What improves a minibinder against an SRPBCC family protein

The target is an SRPBCC family protein from Streptosporangiales, possibly a single domain of it.

Target sequence: MRLLRGRVPSGLALQRGERPLASAPTRGGSHVVATTTALHLPTESGGFTRLPWEHVDQASWKDGWLHVHETSGGAEHHVRLTDPGSVPETVRERVTSTIAVSHHAKLPGGAKVRIAGRRPASGGDVRWSFVFDAGLDPDDPGLRAQAEQALQDLRRQTGL

Starting minibinder: MRREFHAFKDGPLDLGGEPVARLRFTNEARAEIFRHEGDYILEIIVDRPDEPEILYVSRRTLRGALATAENVARFYRWRLLEKEVLE

Co-folded model of the target and the binder:
């Protein structure tokens, strides 16, 4: 009897209908696993953190490192993959596929913001977010009011 | 598969492949439409002295993506200079 390799690591909990697309080994004997709906990243405790694709603001692959930044001013993840397989390309494709709208806008006064609307892979309404340029206070009421106006304009232009 | 990529970091996304449509407008604005994962992604870029302004919109059909490009142009009063559907 021969066992086929390429399946997900044991102990990975997938949701109903979630299918693995790519995996790569990490140091310490764990894996990064990209699925149809989420990126699964290893934890120090030996399990996985599940990150739905629509919760990813940015991802990059450089010099053997996968960098992932979450949307809500949240955690950054840095994972070394010396044998990456198709994980980097899969991450790029899945994050890009969440886009309903993305606009890099310059607000009155010169402040820059990225206005993004993403669709959950599981379905449902577009989720909107703002990412202000570095050095700006994201809680500044004036900036937020300008960003909300820009969002209203963007929704009018695109019909979303 | 070892290419550097950035999703929504800076500058235009690497959408892969060739566009299926191109439009050019006044005001240094241009658009391209790409097939991606069964959808169409409209990319509109307006060149500025400092940094480009970039808009991405996903639509289910090419016609929808083209209509969106024309809508954006009307909103900003850009005039269409060129339009190619490359298929």
């Amino acid at each position: 009897m021969r066992l086929l390799r390429g399946r997900v690591p044991s102990g990975l909990a997938l949701q109903r209908g979630e299918r693995p697309l790519a995996s790569a080994p990490t140091r310490g004997g764990s894996h990064v696993v990209a699925t149809t709906t989420a990126l699964h990243l290893p934890t120090e405790s030996g399990g996985f953190t599940r990150l739905p694709w629509e919760h990813v603001d940015q991802a990059s692959w450089k010099d053997g490192w996968l960098h992932v930044h979450e949307t809500s001013g949240g955690a950054e993840h840095h994972v070394r993959l010396t044998d990456p397989g198709s994980v980097p390309e899969t991450v790029r494709e899945r994050v890009t596929s969440t886009i309903a709208v993305s606009h890099h806008a310059k607000l009155p006064g010169g402040a820059k913001v990225r206005i993004a609307g993403r669709r959950p892979a599981s379905g449902g309404d577009v989720r909107w977010s703002f990412v202000f340029d570095a050095g700006l206070d994201p809680d500044d009421p004036g900036l937020r009011a300008q960003a909300e106006q820009a969002l209203q304009d963007l929704r009018r232009q695109t019909g979303l | 598969m070892r290419r550097e990529f950035h999703a929504f970091k800076d500058g235009p996304l690497d959408l892969g492949g060739e566009p299926v449509a191109r439009l050019r407008f006044t005001n240094e604005a241009r658009a391209e439409i790409f097939r991606h994962e069964g959808d169409y992604i409209l990319e509109i870029i307006v060149d500025r002295p400092d940094e480009p302004e970039i808009l991405y919109v996903s639509r289910r059909t090419l016609r929808g993506a083209l209509a969106t490009a024309e809508n954006v142009a009307r909103f900003y009063r850009w005039r269409l200079l060129e339009k190619e559907v490359l298929e």

All the structures and binding effects here come from computation, not from measurement.

1. Binder E53 sits on a strand and grazes target H104. Had this candidate's substitution, E to Q at position 53, been included, would the binder be predicted to hold on more firmly? No, about as firmly as before, so the starting sequence remains the working design. Q53 only brushes target H104 and K106, and binder N71 gains a hydrogen bond to the target Q157 backbone. The charge at 53 seems to matter little.

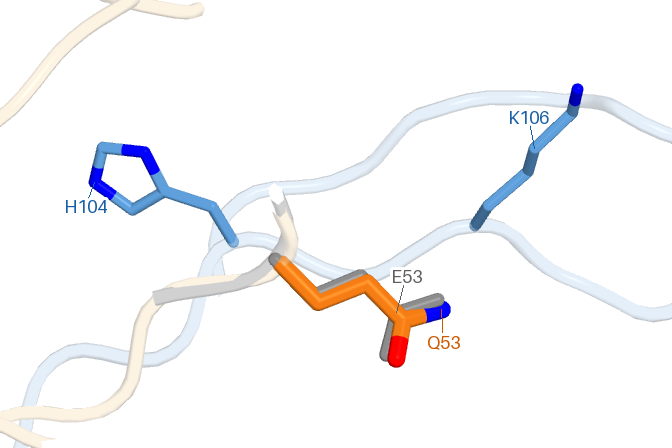
E to Q at binder position 53 near target H104 and K106, with the old side chain gray, the new one orange and target residues blue. Each close-up shows one of several predicted models, with close polar atoms joined by dashes; some don't hold up in repeat predictions, and the text doesn't count them.

2. Binder Y76, on a helix, packs against target Q157 and hydrogen-bonds to it. If I introduce Y to R at position 76, does predicted binding go down? No, it goes up, and this becomes the working design. R76 keeps the hydrogen bond without the packing, and the binder repositions. Binder L55 now meets target L154, while binder N71 and V72 engage Q157. Binder F5 loses target W61, and F8 loses its backbone hydrogen bond to target R114. A flexible arginine may let the helix settle better than a rigid ring does.

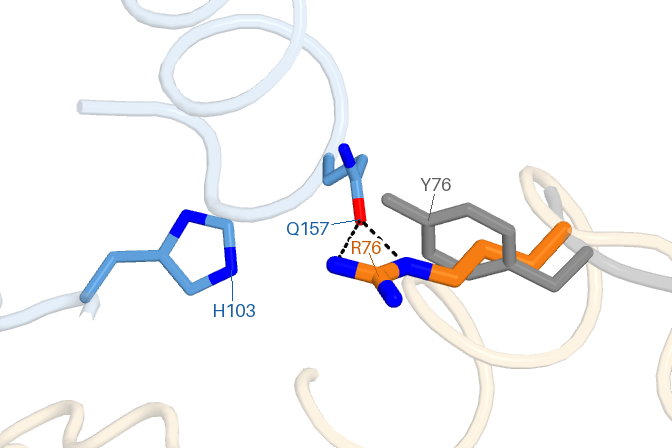
Y to R at binder position 76, with target H103 and Q157.

3. Binder E4, in a loop, has no lasting target contact in the working design. What is the predicted verdict on E to D at position 4: tighter, looser or the same? The same, so it is not kept. In a shifted pose, D4 rests against target K62, and binder F5 pairs backbones with target W61 and packs against W61 and P88. These additions bring no evident net gain.

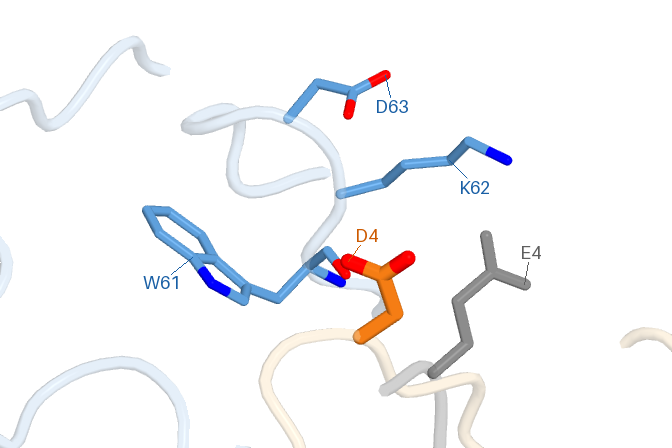
E to D at binder position 4 near target W61, K62 and D63, with the old binder overlaid on the new pose.

4. Binder E37, in a loop, lies close to the like charge of target E93. True or false: E to K at position 37 weakens predicted binding? False; it barely shifts, and E37 stays. K37 lies against E93, the pose moves, and binder residues 3 to 5 gain contacts with target W61 and K62. Reversing the charge gains nothing, suggesting the repulsion costs little.

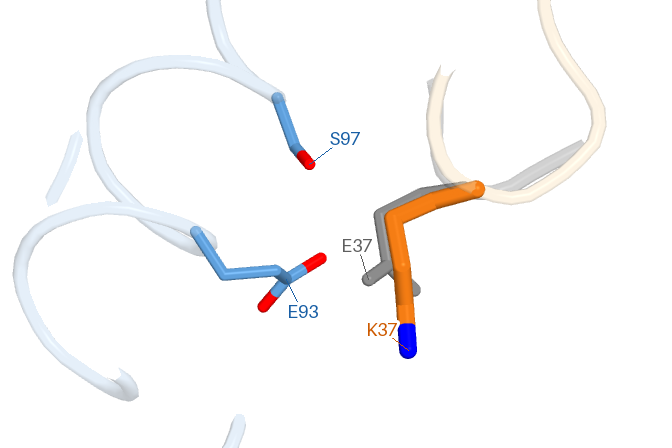
E to K at binder position 37, with target E93 and S97.

5. Binder H6, on the first strand, packs against target Q58. Is there any predicted benefit from H to D at position 6? No benefit and no harm, so the working design stands. The binder shifts, and D6 hydrogen-bonds to Q58 and touches target S60. One polar partner for this target strand appears about as good as the other.

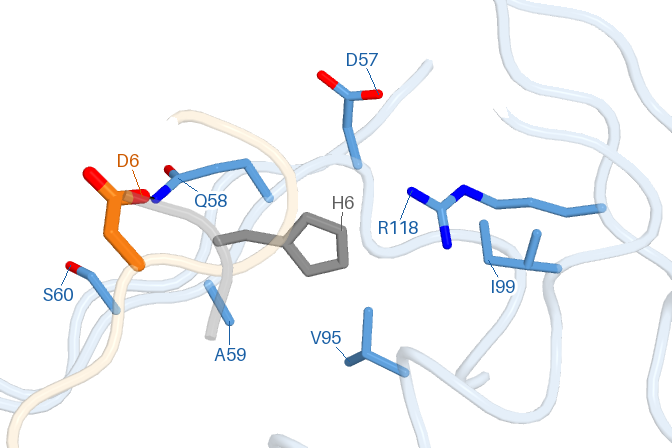
H to D at binder position 6, with target D57 through S60, V95, I99 and R118.

6. Binder E37 still neighbors the acidic target E93. With E to H at position 37, would the modelled grip be firmer? No, it is much as before, and the substitution is dropped. H37 packs against E93, as lysine did. Acidic, basic and largely neutral side chains all fare alike, so this position seems tolerant.

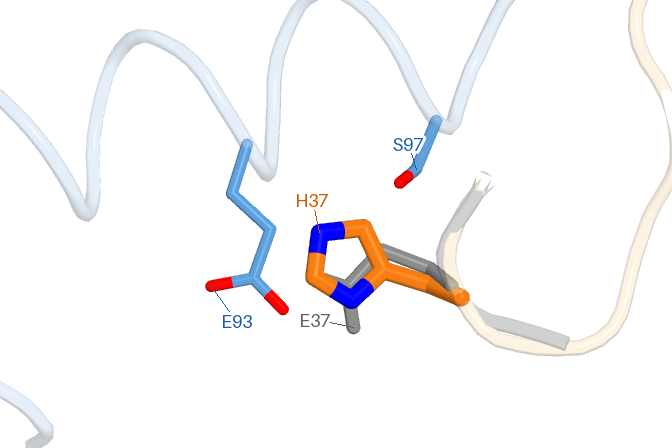
E to H at binder position 37, with target E93 and S97.

7. Binder V57, on a strand that pairs with the target, lightly touches target A100, V101 and T158. If I introduce V to W at position 57, does predicted binding fall? Yes, it drops sharply, and V57 stays. The candidate cannot be placed on the target with confidence, so its contacts are unknown. A bulky indole probably does not fit where the two strands meet.

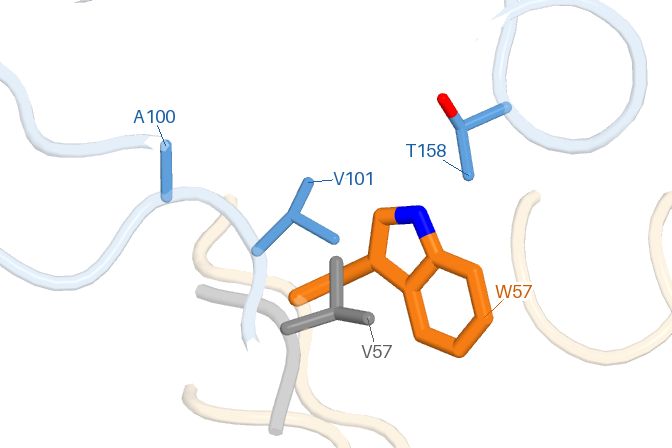
V to W at binder position 57, with target A100, V101 and T158.

8. Binder D10, in a loop, just reaches target K112. Does D to K at position 10 make computed binding tighter, looser or the same? The same, leaving the working design unchanged. K10 forms a salt bridge with target D133, and binder E4 and F5 pick up target K62 and W61, respectively. If the new charge pair is exposed to water, that could explain why it adds so little.

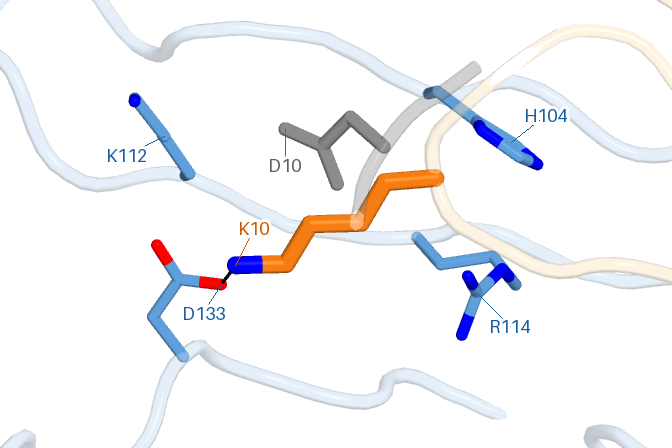
D to K at binder position 10, with target H104, K112, R114 and D133.

9. Binder L55, on the same strand as V57, packs against target H103 and L154. True or false: L to A at position 55 makes a weaker predicted binder? True, so L55 is retained. A55 touches H103 but no longer reaches L154. The pose shifts and binder R76 loses its hydrogen bond to target Q157, while binder R3 and E4 move up to target W61 through D63. Leucine's nonpolar length probably helps by bridging the target's strand and helix.

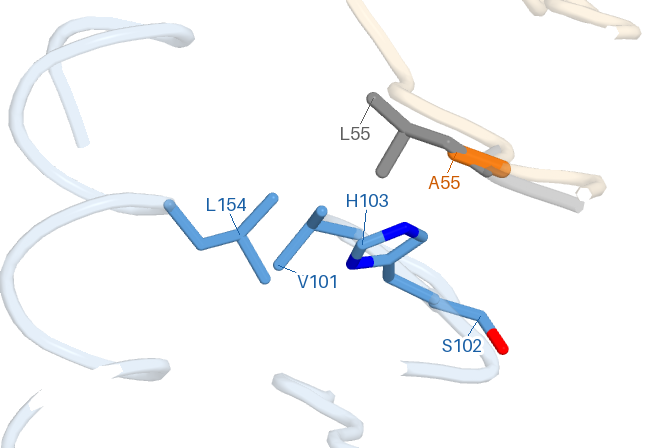
L to A at binder position 55, with target V101, S102, H103 and L154.

10. Binder E4 has no dependable partner on the target. Is any benefit expected from E to H at position 4? None, but no harm either, and E4 stays. As the binder repositions, H4 meets target K62, binder R2 meets target W61, and binder F8 meets target D57. As with aspartate, touching K62 seems to count for little.

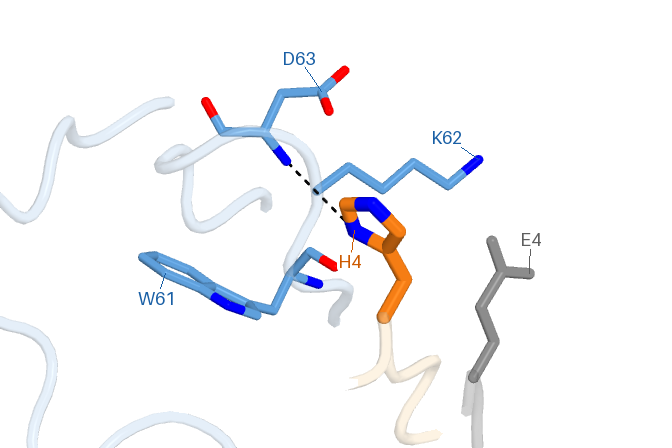
E to H at binder position 4 near target W61, K62 and D63, with the old binder overlaid on the new pose.

11. Binder M1, at the tip of the chain, makes no consistent target contact in the working design. Had it undergone M to Y at position 1, would the binder be predicted to hold more firmly? No, about as firmly, so M1 remains. Y1 lies against target W61, P88 and E89. An aromatic ring suits tryptophan and proline, but a chain end may be too mobile to profit.

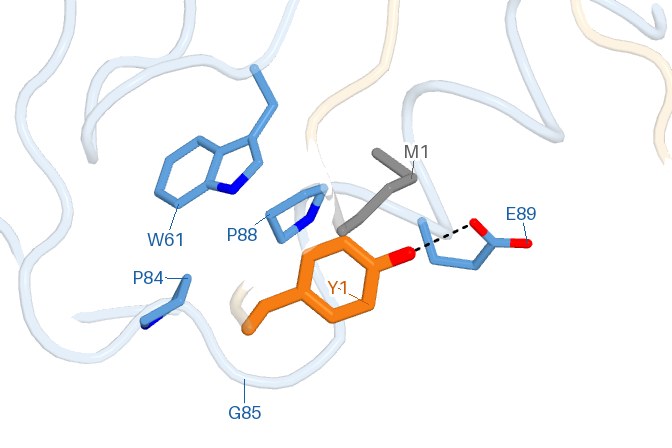
M to Y at binder position 1 near target W61, P84, G85, P88 and E89, with the old binder overlaid on the new pose.

12. Binder D10 still makes only glancing contact with target K112. If I introduce D to E at position 10, does computed binding decline? No, it rises, and this candidate, carrying R76 and E10, becomes the working design. The pose shifts, yet the longer acid finds no stable partner on the target. The contacts do not explain the gain.

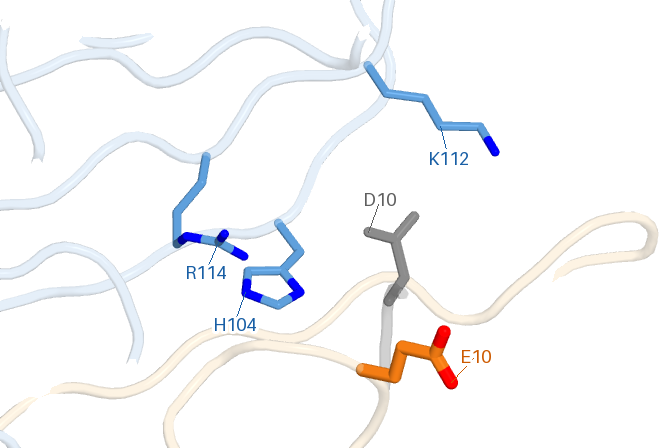
D to E at binder position 10, with target H104, K112 and R114.

13. Binder R59, on the strand bearing L55 and V57, hydrogen-bonds to the backbone of target T158. What is the predicted verdict on R to F at position 59: tighter, looser or the same? Much looser, so R59 stays. F59 has no lasting target contact, and binder H36 loses its hydrogen bond to target S97. New contacts from binder S58 to the target I99 backbone and from binder F75 to target D153 do not compensate. Arginine likely satisfies a backbone carbonyl at the end of the target helix, which phenylalanine cannot do.

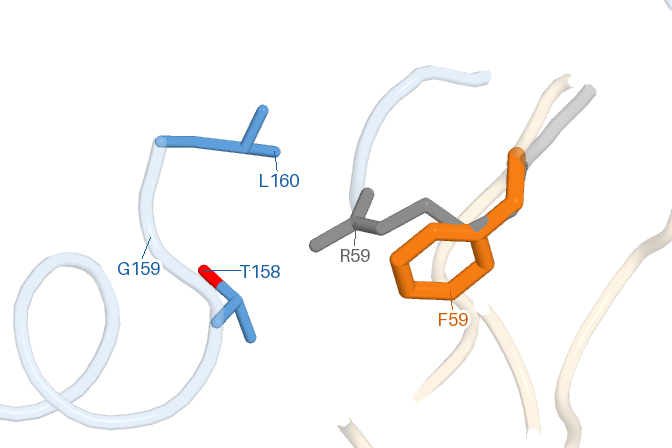
R to F at binder position 59, with target T158, G159 and L160.

14. In the current working design, binder V57 packs against target T158. True or false: V to L at position 57 weakens modelled binding? True, and by a wide margin, so valine stays. L57 touches target V101 as well as T158, but more contact does not mean a better fit. Taken with the tryptophan result, this suggests a cramped site suited to valine, whose small, beta-branched side chain also favors a strand.

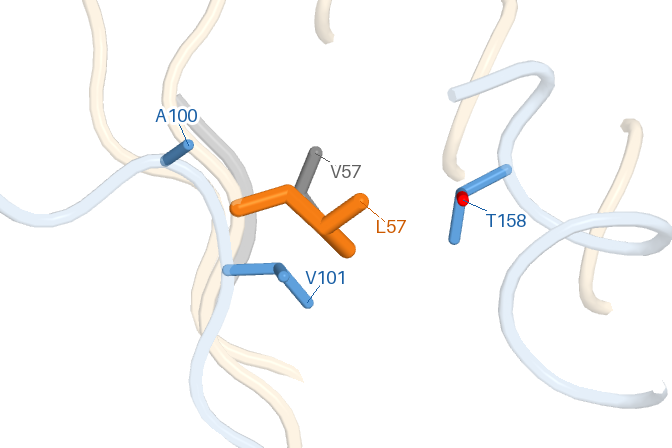
V to L at binder position 57, with target A100, V101 and T158.

15. Binder A7, on the first strand, forms a backbone hydrogen bond with target A59. Is there any predicted benefit from A to L at position 7? Yes, a clear one, and L7 joins the working design. It keeps the backbone bond and packs against R92 and V95 on a target helix. Binder H36, E51 and E53 also gain contacts with target E93, H104 and A105, respectively. Leucine probably fills nonpolar space that alanine left empty.

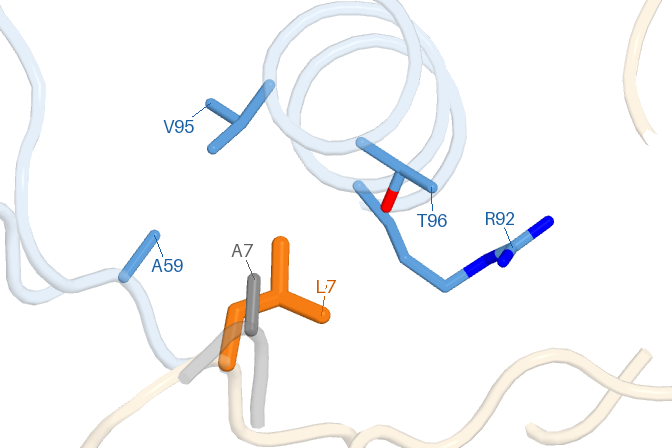
A to L at binder position 7, with target A59, R92, V95 and T96.

The best design overall combines Y to R at position 76, D to E at position 10 and A to L at position 7. It is predicted to bind far better than the start, with a confidently modelled interface.

Final minibinder: MRREFHLFKEGPLDLGGEPVARLRFTNEARAEIFRHEGDYILEIIVDRPDEPEILYVSRRTLRGALATAENVARFRRWRLLEKEVLE

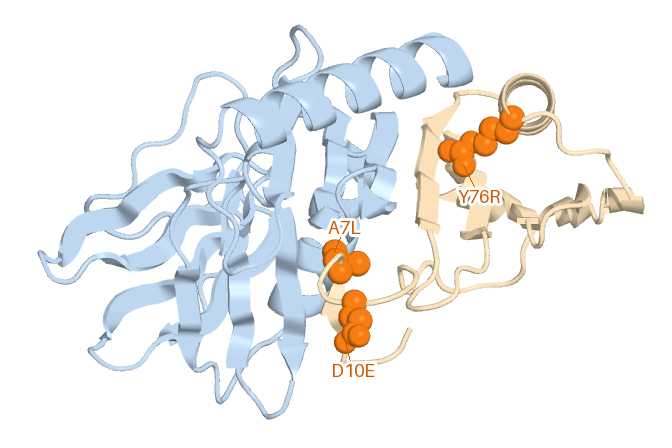
The whole final complex, with the target pale blue, the binder pale orange and side chains that differ from the start as orange spheres.

The predictions favor a binder that pairs with the target's strands in two places. Binder I54, Y56 and S58 bond backbone to backbone with target H104, S102 and A100, while binder F5 and L7 do so with target W61 and A59.

Along the first of these stretches, the predictions favor a leucine-sized nonpolar side chain at 55 to reach target L154, a compact valine at 57, and a hydrogen-bond donor such as arginine at 59 for the target T158 backbone. Along the second, they favor leucine at 7 against target R92 and V95. Arginine is preferred to tyrosine at 76, facing target Q157, and glutamate is preferred at 10 for unclear reasons. Binder F5, F8 and H36 also lie against the target, and D50 and E51 form salt bridges with target K106 and K112, though none of these was varied.

The substitutions tried at binder positions 1, 4, 6, 37 and 53 leave predicted binding about level, even when they add contacts. The changes to avoid are enlarging V57, trimming L55 to alanine and replacing R59 with a nonpolar ring.